Engineer: What is the phenylalanine that the binder's third helix crowds around?

Analyst: It sits on a helix of the target, an HD domain-containing protein from a Bacillota bacterium, at a site that mixes nonpolar side chains with charged ones. Every structure and binding effect here is computed, and none is measured.

Engineer: The target sequence is: MWRDRLLELFDNENYDFKDGQEHCFRVYHMTLALGCNMLLDEEVVFAAAMMHDFKPFLSDRGDGSNRIEAAVEAVIAFLVEEGFPILKTDALREILLGNTSACHEAALLHDANLLDGIGAIGLARELSAMKRSPNGLDDALAMLEKRLLDGTDVFLTTQARKNAKERLEELELFLQYLAEERAVGMERVE

The starting design, a 63-residue minibinder, is: GLQELIEIFDEYAEDNGLSAEDVTPEEALEAADEFIEWYEEEFGEEVKKSDVYLALPFFIINN

Modelled complex:
Amino acid sequence: MWRDRLLELFDNENYDFKDGQEHCFRVYHMTLALGCNMLLDEEVVFAAAMMHDFKPFLSDRGDGSNRIEAAVEAVIAFLVEEGFPILKTDALREILLGNTSACHEAALLHDANLLDGIGAIGLARELSAMKRSPNGLDDALAMLEKRLLDGTDVFLTTQARKNAKERLEELELFLQYLAEERAVGMERVE
Amino acid sequence: GLQELIEIFDEYAEDNGLSAEDVTPEEALEAADEFIEWYEEEFGEEVKKSDVYLALPFFIINN
Repeated sequence: MWRDRLLELFDNENYDFKDGQEHCFRVYHMTLALGCNMLLDEEVVFAAAMMHDFKPFLSDRGDGSNRIEAAVEAVIAFLVEEGFPILKTDALREILLGNTSACHEAALLHDANLLDGIGAIGLARELSAMKRSPNGLDDALAMLEKRLLDGTDVFLTTQARKNAKERLEELELFLQYLAEERAVGMERVE
Repeated sequence: GLQELIEIFDEYAEDNGLSAEDVTPEEALEAADEFIEWYEEEFGEEVKKSDVYLALPFFIINN
């Protein structure tokens, strides 16, 4: 029902999501793993994880938050029409609006998404999304360097910080080797 | 599909003076419900209510 309709959005080549369905599944599964000792609302986690990269939610028009609120409410209306429980819509709304303090699910989803941006998978994702422009590689590396500099302090939960430590070490090592290999190619013959 | 519905909604909104910049969540859903009634009368076909709701975010950010 609502899950199948939601998953169908990813089958359409409309490209309405920043990242693919596999990323959203990893966020969903990681959220449940990070909260394995908690009583999480799995339906709220699933809906939020699958919709968090929906491009209309990510628009930066600079003219105010009212547009995002209307877009989020429209998506909630879509889900309810497809059978999503009305009683769970308040939690979902807060998560989609980015309120990471609203509930345990919100904080864990925030952290799960950040975890997917570091380590081997985070590196692969960033390089795969790299633009074919003169600045494409430099921009991708800058994003990855920022995640290293952010460290574990950006994570809201202790569970996520423990997982992030290993992923950040992996990322740091790769970027170090990459910088060394790039330096050879950047030498000019005078 | 969804892109076609978005285009039809955009034309409807222009013809009816709807602005994405002023719309509240309640106004957006109300406009979608009015669009559903208009669409079914205009084309003689049913439109899936949930598809119209899903088209709204695109109208909102594109206009």

We call the best design so far the baseline. Compare it with the binder mutation E46→P: which binds the target more tightly?

Analyst: Neither; they are predicted to be equivalent. Position 46 lies in a binder loop, and neither glutamate nor proline keeps a steady contact with the target. The starting design remains the baseline.

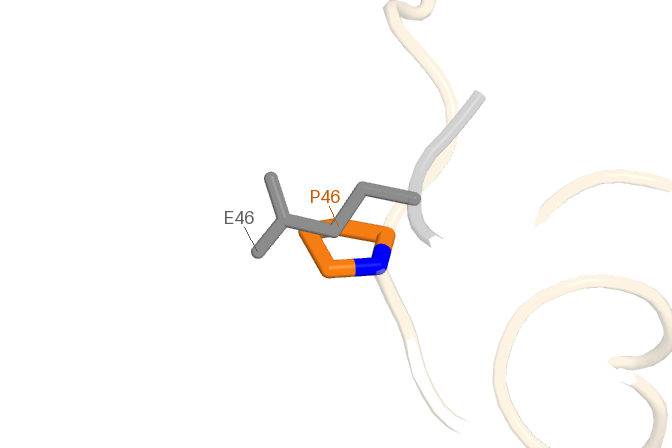
Binder E46→P, with no target residue near enough to draw; close-ups show the old side chain in gray, the new in orange and target residues in blue. Dashes in these pictures mark polar contacts in a single prediction; only those that persist from model to model count as bonds in the text.

Engineer: Rate E21→D, in a binder loop, as positive, negative or null for affinity.

Analyst: Null, most likely, in the prediction. E21 only grazes target R67, while the shorter aspartate forms a salt bridge with it. Elsewhere, binder I61 loses its backbone hydrogen bond to target R61, so gain and loss may cancel. E21 stays.

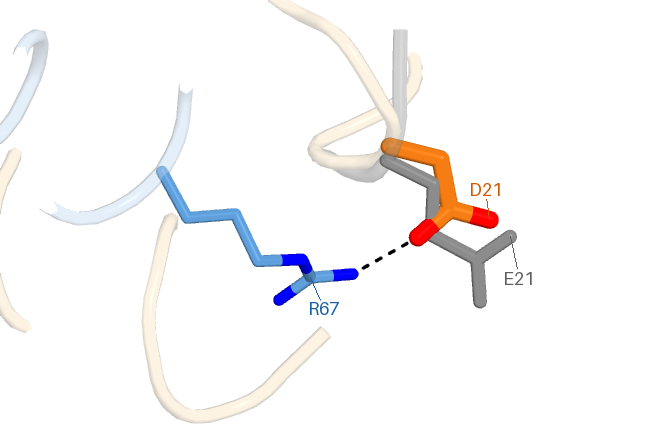
Binder E21→D beside target R67.

Engineer: Would I60→M, in the binder's third helix, change how it binds?

Analyst: Yes, it is predicted to bind more weakly. I60 rests against target R67 and A70 and makes a backbone hydrogen bond to R67. Methionine keeps that bond and the A70 contact but no longer lies against R67. The compact, branched isoleucine probably fits better than a long, flexible chain, and it stays.

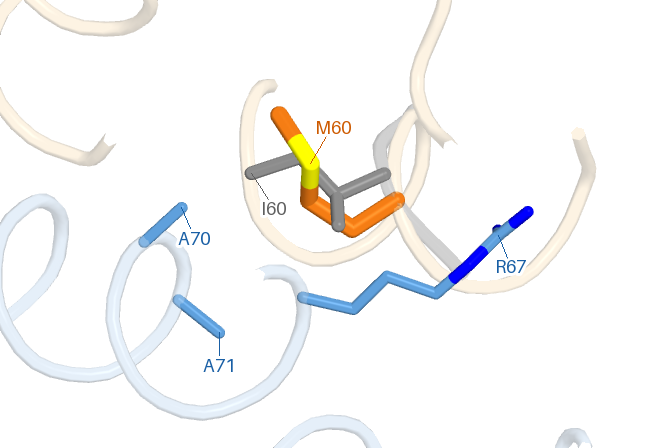
Binder I60→M with target R67, A70 and A71.

Engineer: Compare L56→T, in the same helix, with the baseline. Which binds more tightly?

Analyst: The baseline, by a large predicted margin. L56 covers target A74, whereas the threonine variant has no reliable bound arrangement, so its contacts cannot be read. Threonine is shorter, more polar and less favorable in a helix, and any of these could matter. The mutation is dropped.

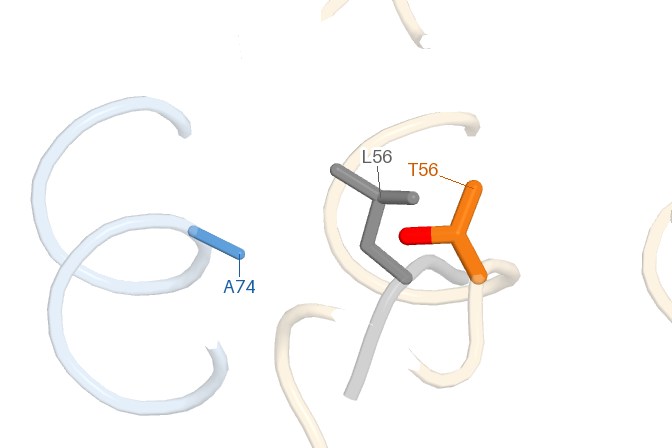
Binder L56→T, with the variant laid onto the earlier design's pose, near target A74.

Engineer: How does L29→H, in the binder's second helix, rate for affinity?

Analyst: Strongly negative, according to the prediction. L29 sits against target A77, which histidine only brushes. An alanine methyl group offers a polar ring nothing to hydrogen-bond with, so leucine is plausibly the better partner. L29 stays.

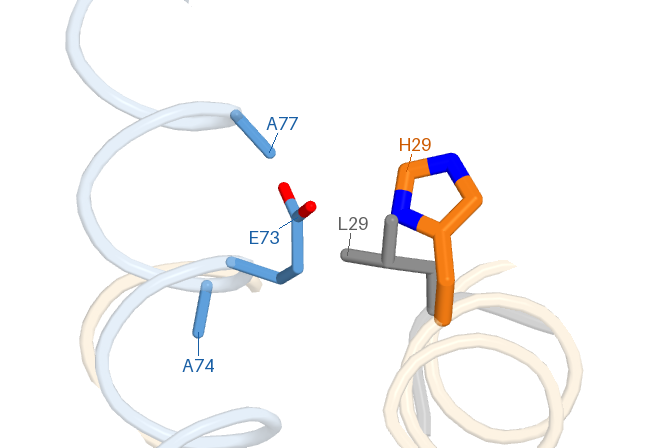
Binder L29→H with target E73, A74 and A77.

Engineer: Would I61→Y, near the end of the third helix, make the binder bind any differently?

Analyst: Yes, more strongly, as modelled. I61 contacts target P56 and S59, with a backbone hydrogen bond to target R61. Tyrosine keeps all of that and also reaches target K55, while binder I60 gains a contact with target A71. The broad ring seems to cover more surface and may help seat its neighbor. This variant becomes the baseline.

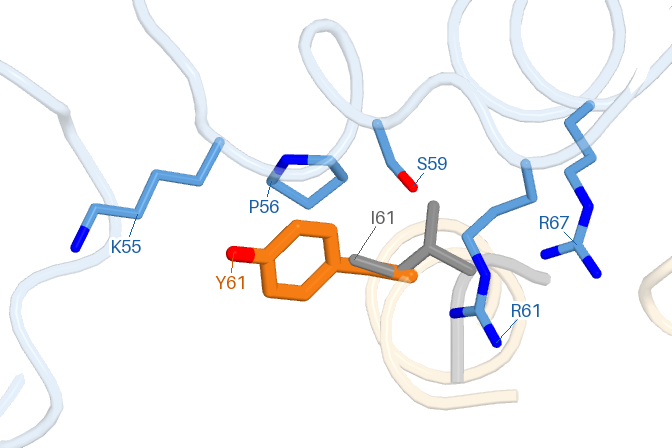
Binder I61→Y with target K55, P56, S59, R61 and R67.

Engineer: Which binds more tightly, that baseline or its E21→K variant?

Analyst: Neither; the predictions look alike. Binder E21 now skims target S65, N66 and R67, and lysine skims those and D63. Binder L54 also picks up target Y15. Reversing the charge probably matters little because this loop position is so loosely engaged. The baseline holds.

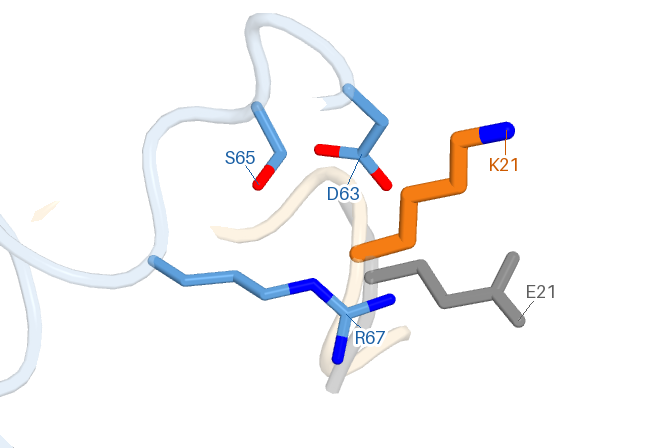
Binder E21→K with target D63, S65 and R67.

Engineer: Is I60→Q positive, negative or null for affinity?

Analyst: Negative, and heavily so in the prediction. Binder I60 lies against target R67, A70 and A71, but with glutamine no trustworthy complex emerges. Taken with the methionine step, this suggests that a long, flexible side chain suits the spot poorly, and a polar tip among the alanines suits it even less. I60 stays.

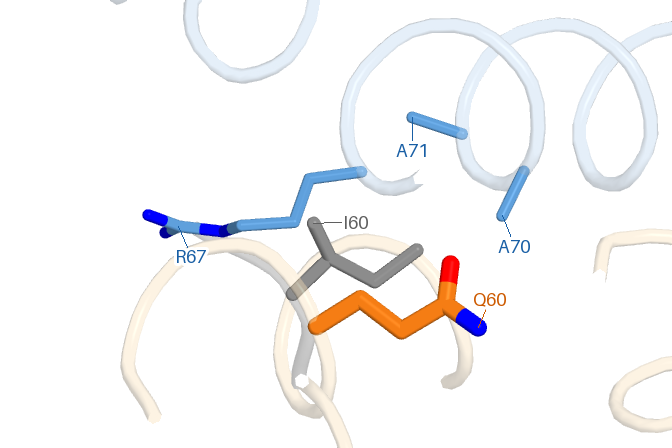
Binder I60→Q with target R67, A70 and A71.

Engineer: Would Q3→D, in the binder's first helix, alter binding?

Analyst: Yes, it is expected to weaken it. Q3 hardly reaches target N14, while aspartate hydrogen-bonds to it. Binder I6 also gains contact with N14, and binder L54 gains contact and a backbone hydrogen bond with target Y15. However, binder Y53 loses target E81, and binder F58 loses target P56. Those losses may outweigh the gains, though the contacts do not settle it. Q3 stays.

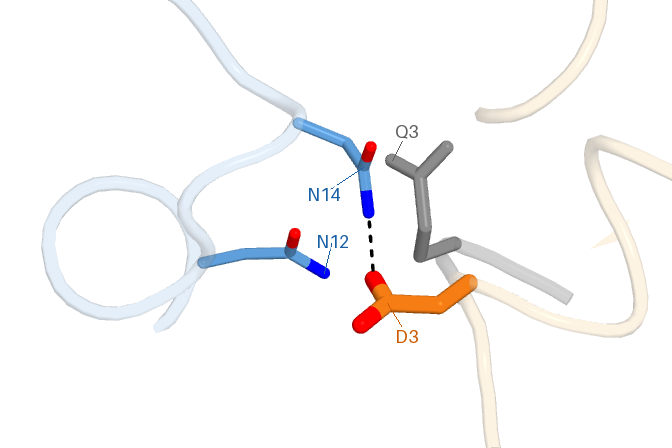
Binder Q3→D with target N12 and N14.

Engineer: Compare L54→T, in the third helix, with the baseline. Which is the tighter binder?

Analyst: The baseline is predicted to be far tighter. Binder L54 meets target L9 and F78, the phenylalanine you asked about. Threonine touches the same residues, so the contacts alone do not explain the drop. Presumably it fills the space less completely and brings a hydroxyl into greasy surroundings. L54 stays.

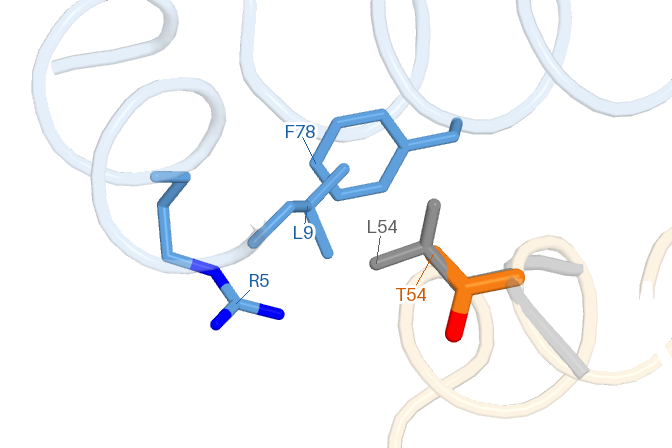
Binder L54→T with target R5, L9 and F78.

Engineer: Rate P57→F, also in the third helix, for affinity.

Analyst: Positive, going by the prediction. Binder P57 contacts target F54, P56, A71 and A74. Phenylalanine keeps F54 and A71, gives up the others, and reaches target Y15, M51 and V75. The ring appears to fill a hydrophobic pocket beyond proline's reach, and removing a proline may also ease the helix.

The surroundings shift too. Binder I6 gains target N14, and binder L29 gains target E73. Binder F58 trades target F54 and P56 for N12, and binder Y61 leaves target K55. The new baseline carries both I61→Y and P57→F.

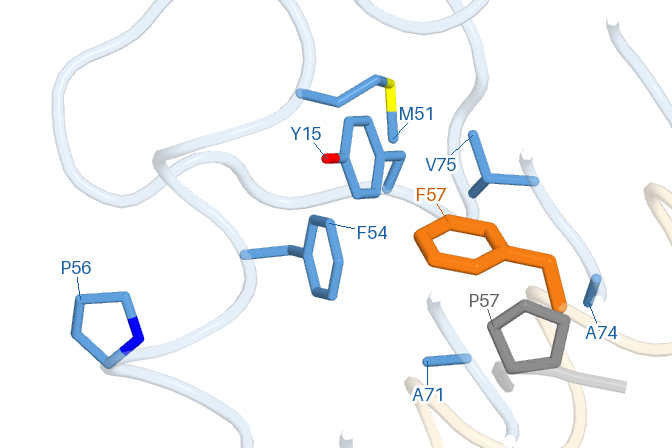
Binder P57→F with target Y15, M51, F54, P56, A71, A74 and V75.

Engineer: Would Y61→H leave the binder binding any differently?

Analyst: No, essentially no differently in the model. In this baseline, binder Y61 nestles against target Y15, F54 and F57, hydrogen-bonds to the backbone of target D16, and keeps its backbone bond to target R61. Histidine loses Y15 and those bonds, but touches D16 and still meets both target phenylalanines. A ring against them may be what counts most. Y61 stays.

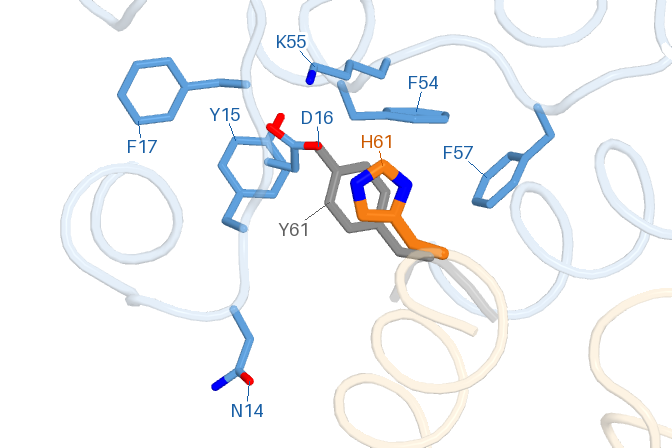
Binder Y61→H with target N14, Y15, D16, F17, F54, K55 and F57.

Engineer: Between E21→Y and the baseline, which binds more tightly?

Analyst: Neither has a predicted edge. Binder E21 lightly touches target R61, D63 and R67, and tyrosine settles more firmly against D63 and R67. As with the aspartate, a closer contact from this loop brings no evident benefit, perhaps because it lies at the rim of the interface. E21 stays.

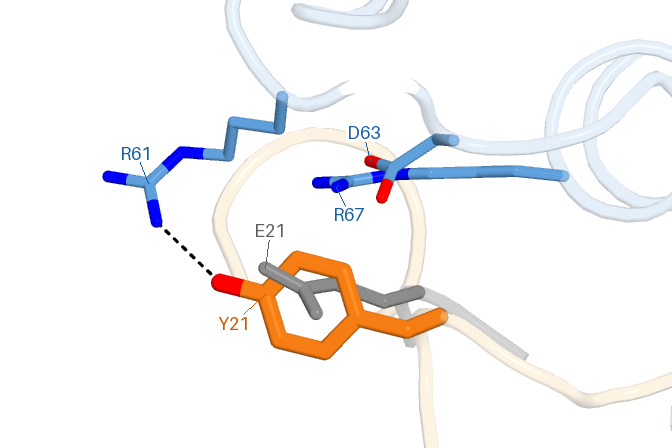
Binder E21→Y with target R61, D63 and R67.

Engineer: What rating does V23→T, in the same binder loop, get for affinity?

Analyst: Most likely null, as computed. Valine and threonine have similar shapes, and both make only glancing contact with target N66, R67 and A70. The added hydroxyl probably remains exposed to water and costs little. The baseline is unchanged.

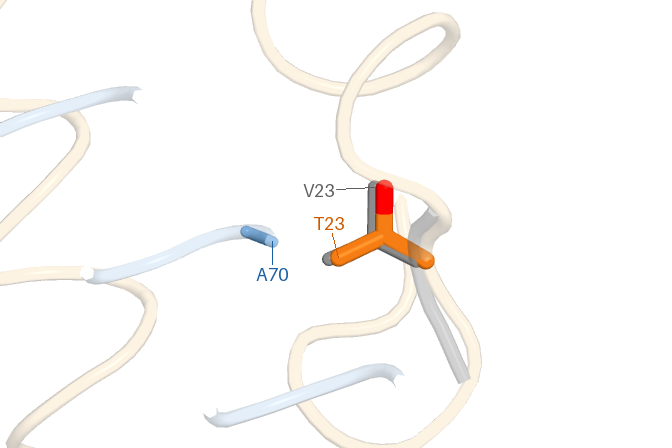
Binder V23→T beside target A70.

Engineer: Would F58→L, in the binder's third helix, make a difference to binding?

Analyst: No, essentially none is predicted. Binder F58 lies along target L9, N12, N14 and Y15, while leucine retains only N14 and Y15. A smaller hydrophobic side chain seems sufficient against this target loop, though it offers no advantage. F58 stays.

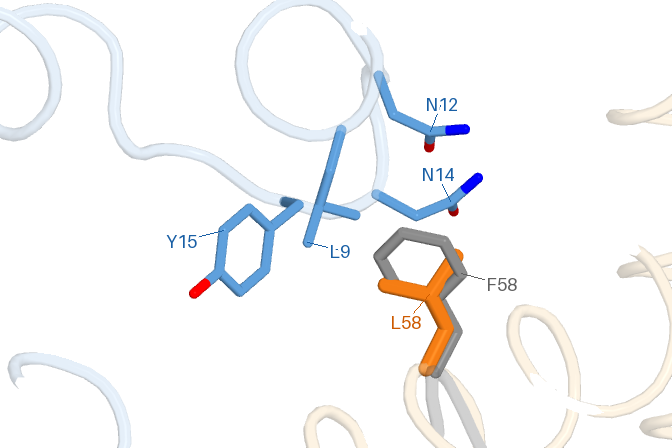
Binder F58→L with target L9, N12, N14 and Y15.

Engineer: Compare L54→N with the baseline. Which binds the target more tightly?

Analyst: The baseline does, by a wide predicted margin. Binder L54 spans target L9 and F78, but asparagine holds only F78. Binder Y61 also loses target Y15 and its hydrogen bond to the D16 backbone, and binder N62 loses its bond to the target N14 backbone. Together with the threonine step, this suggests that a small polar residue cannot replace leucine on this nonpolar patch. The mutation is dropped.

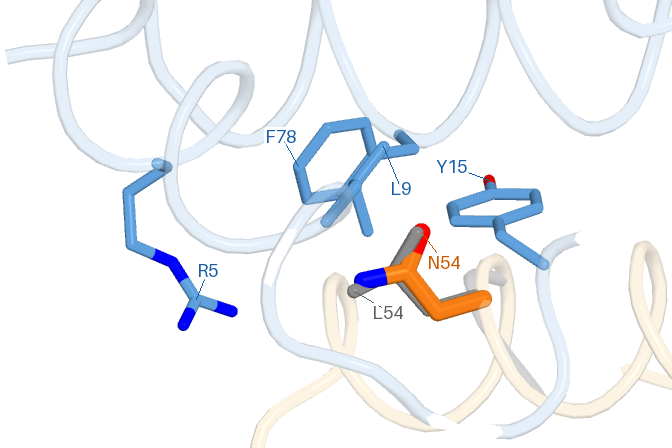
Binder L54→N with target R5, L9, Y15 and F78.

Engineer: Which design comes out best overall?

Analyst: The one carrying I61→Y and P57→F. It is predicted to bind far better than the starting design, and its modelled interface is a confident one. Its sequence is: GLQELIEIFDEYAEDNGLSAEDVTPEEALEAADEFIEWYEEEFGEEVKKSDVYLALFFFIYNN

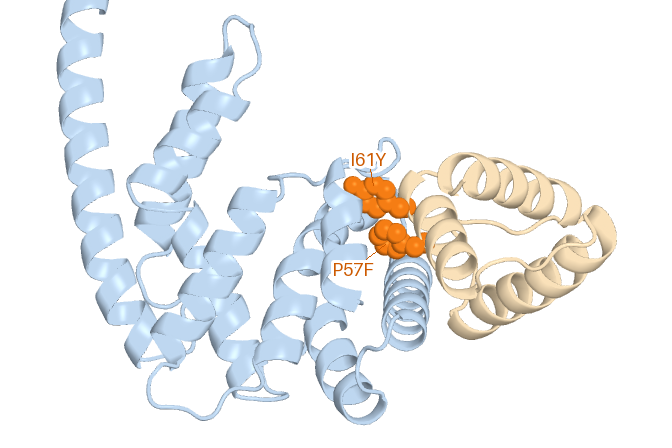
The whole final complex, with the target in pale blue, the binder in pale orange and the side chains that differ from the start as orange spheres.

Engineer: So what does this target want from a binder?

Analyst: The predictions favor a hydrophobic face on the binder's third helix. That means leucine at 54 against target L9 and F78, leucine at 56 over target A74, and isoleucine at 60 against target R67, A70 and A71. They favor phenylalanine at 57, reaching toward target M51 and V75, and a ring at 61, where tyrosine and histidine perform alike. Position 58 accepts phenylalanine or leucine, and leucine at 29 adds support from the second helix.

Nearby, binder K48 and D51 form salt bridges with target E82 and R5 respectively, and binder S50 hydrogen-bonds to both, but no step tests their worth. The mutations at binder loop positions 21, 23 and 46 make little predicted difference.

The predictions argue against polar replacements at binder positions 29, 54, 56 and 60, against methionine at 60, and against aspartate at 3. They favor filling the target's nonpolar hollows over adding an isolated salt bridge or hydrogen bond at the rim.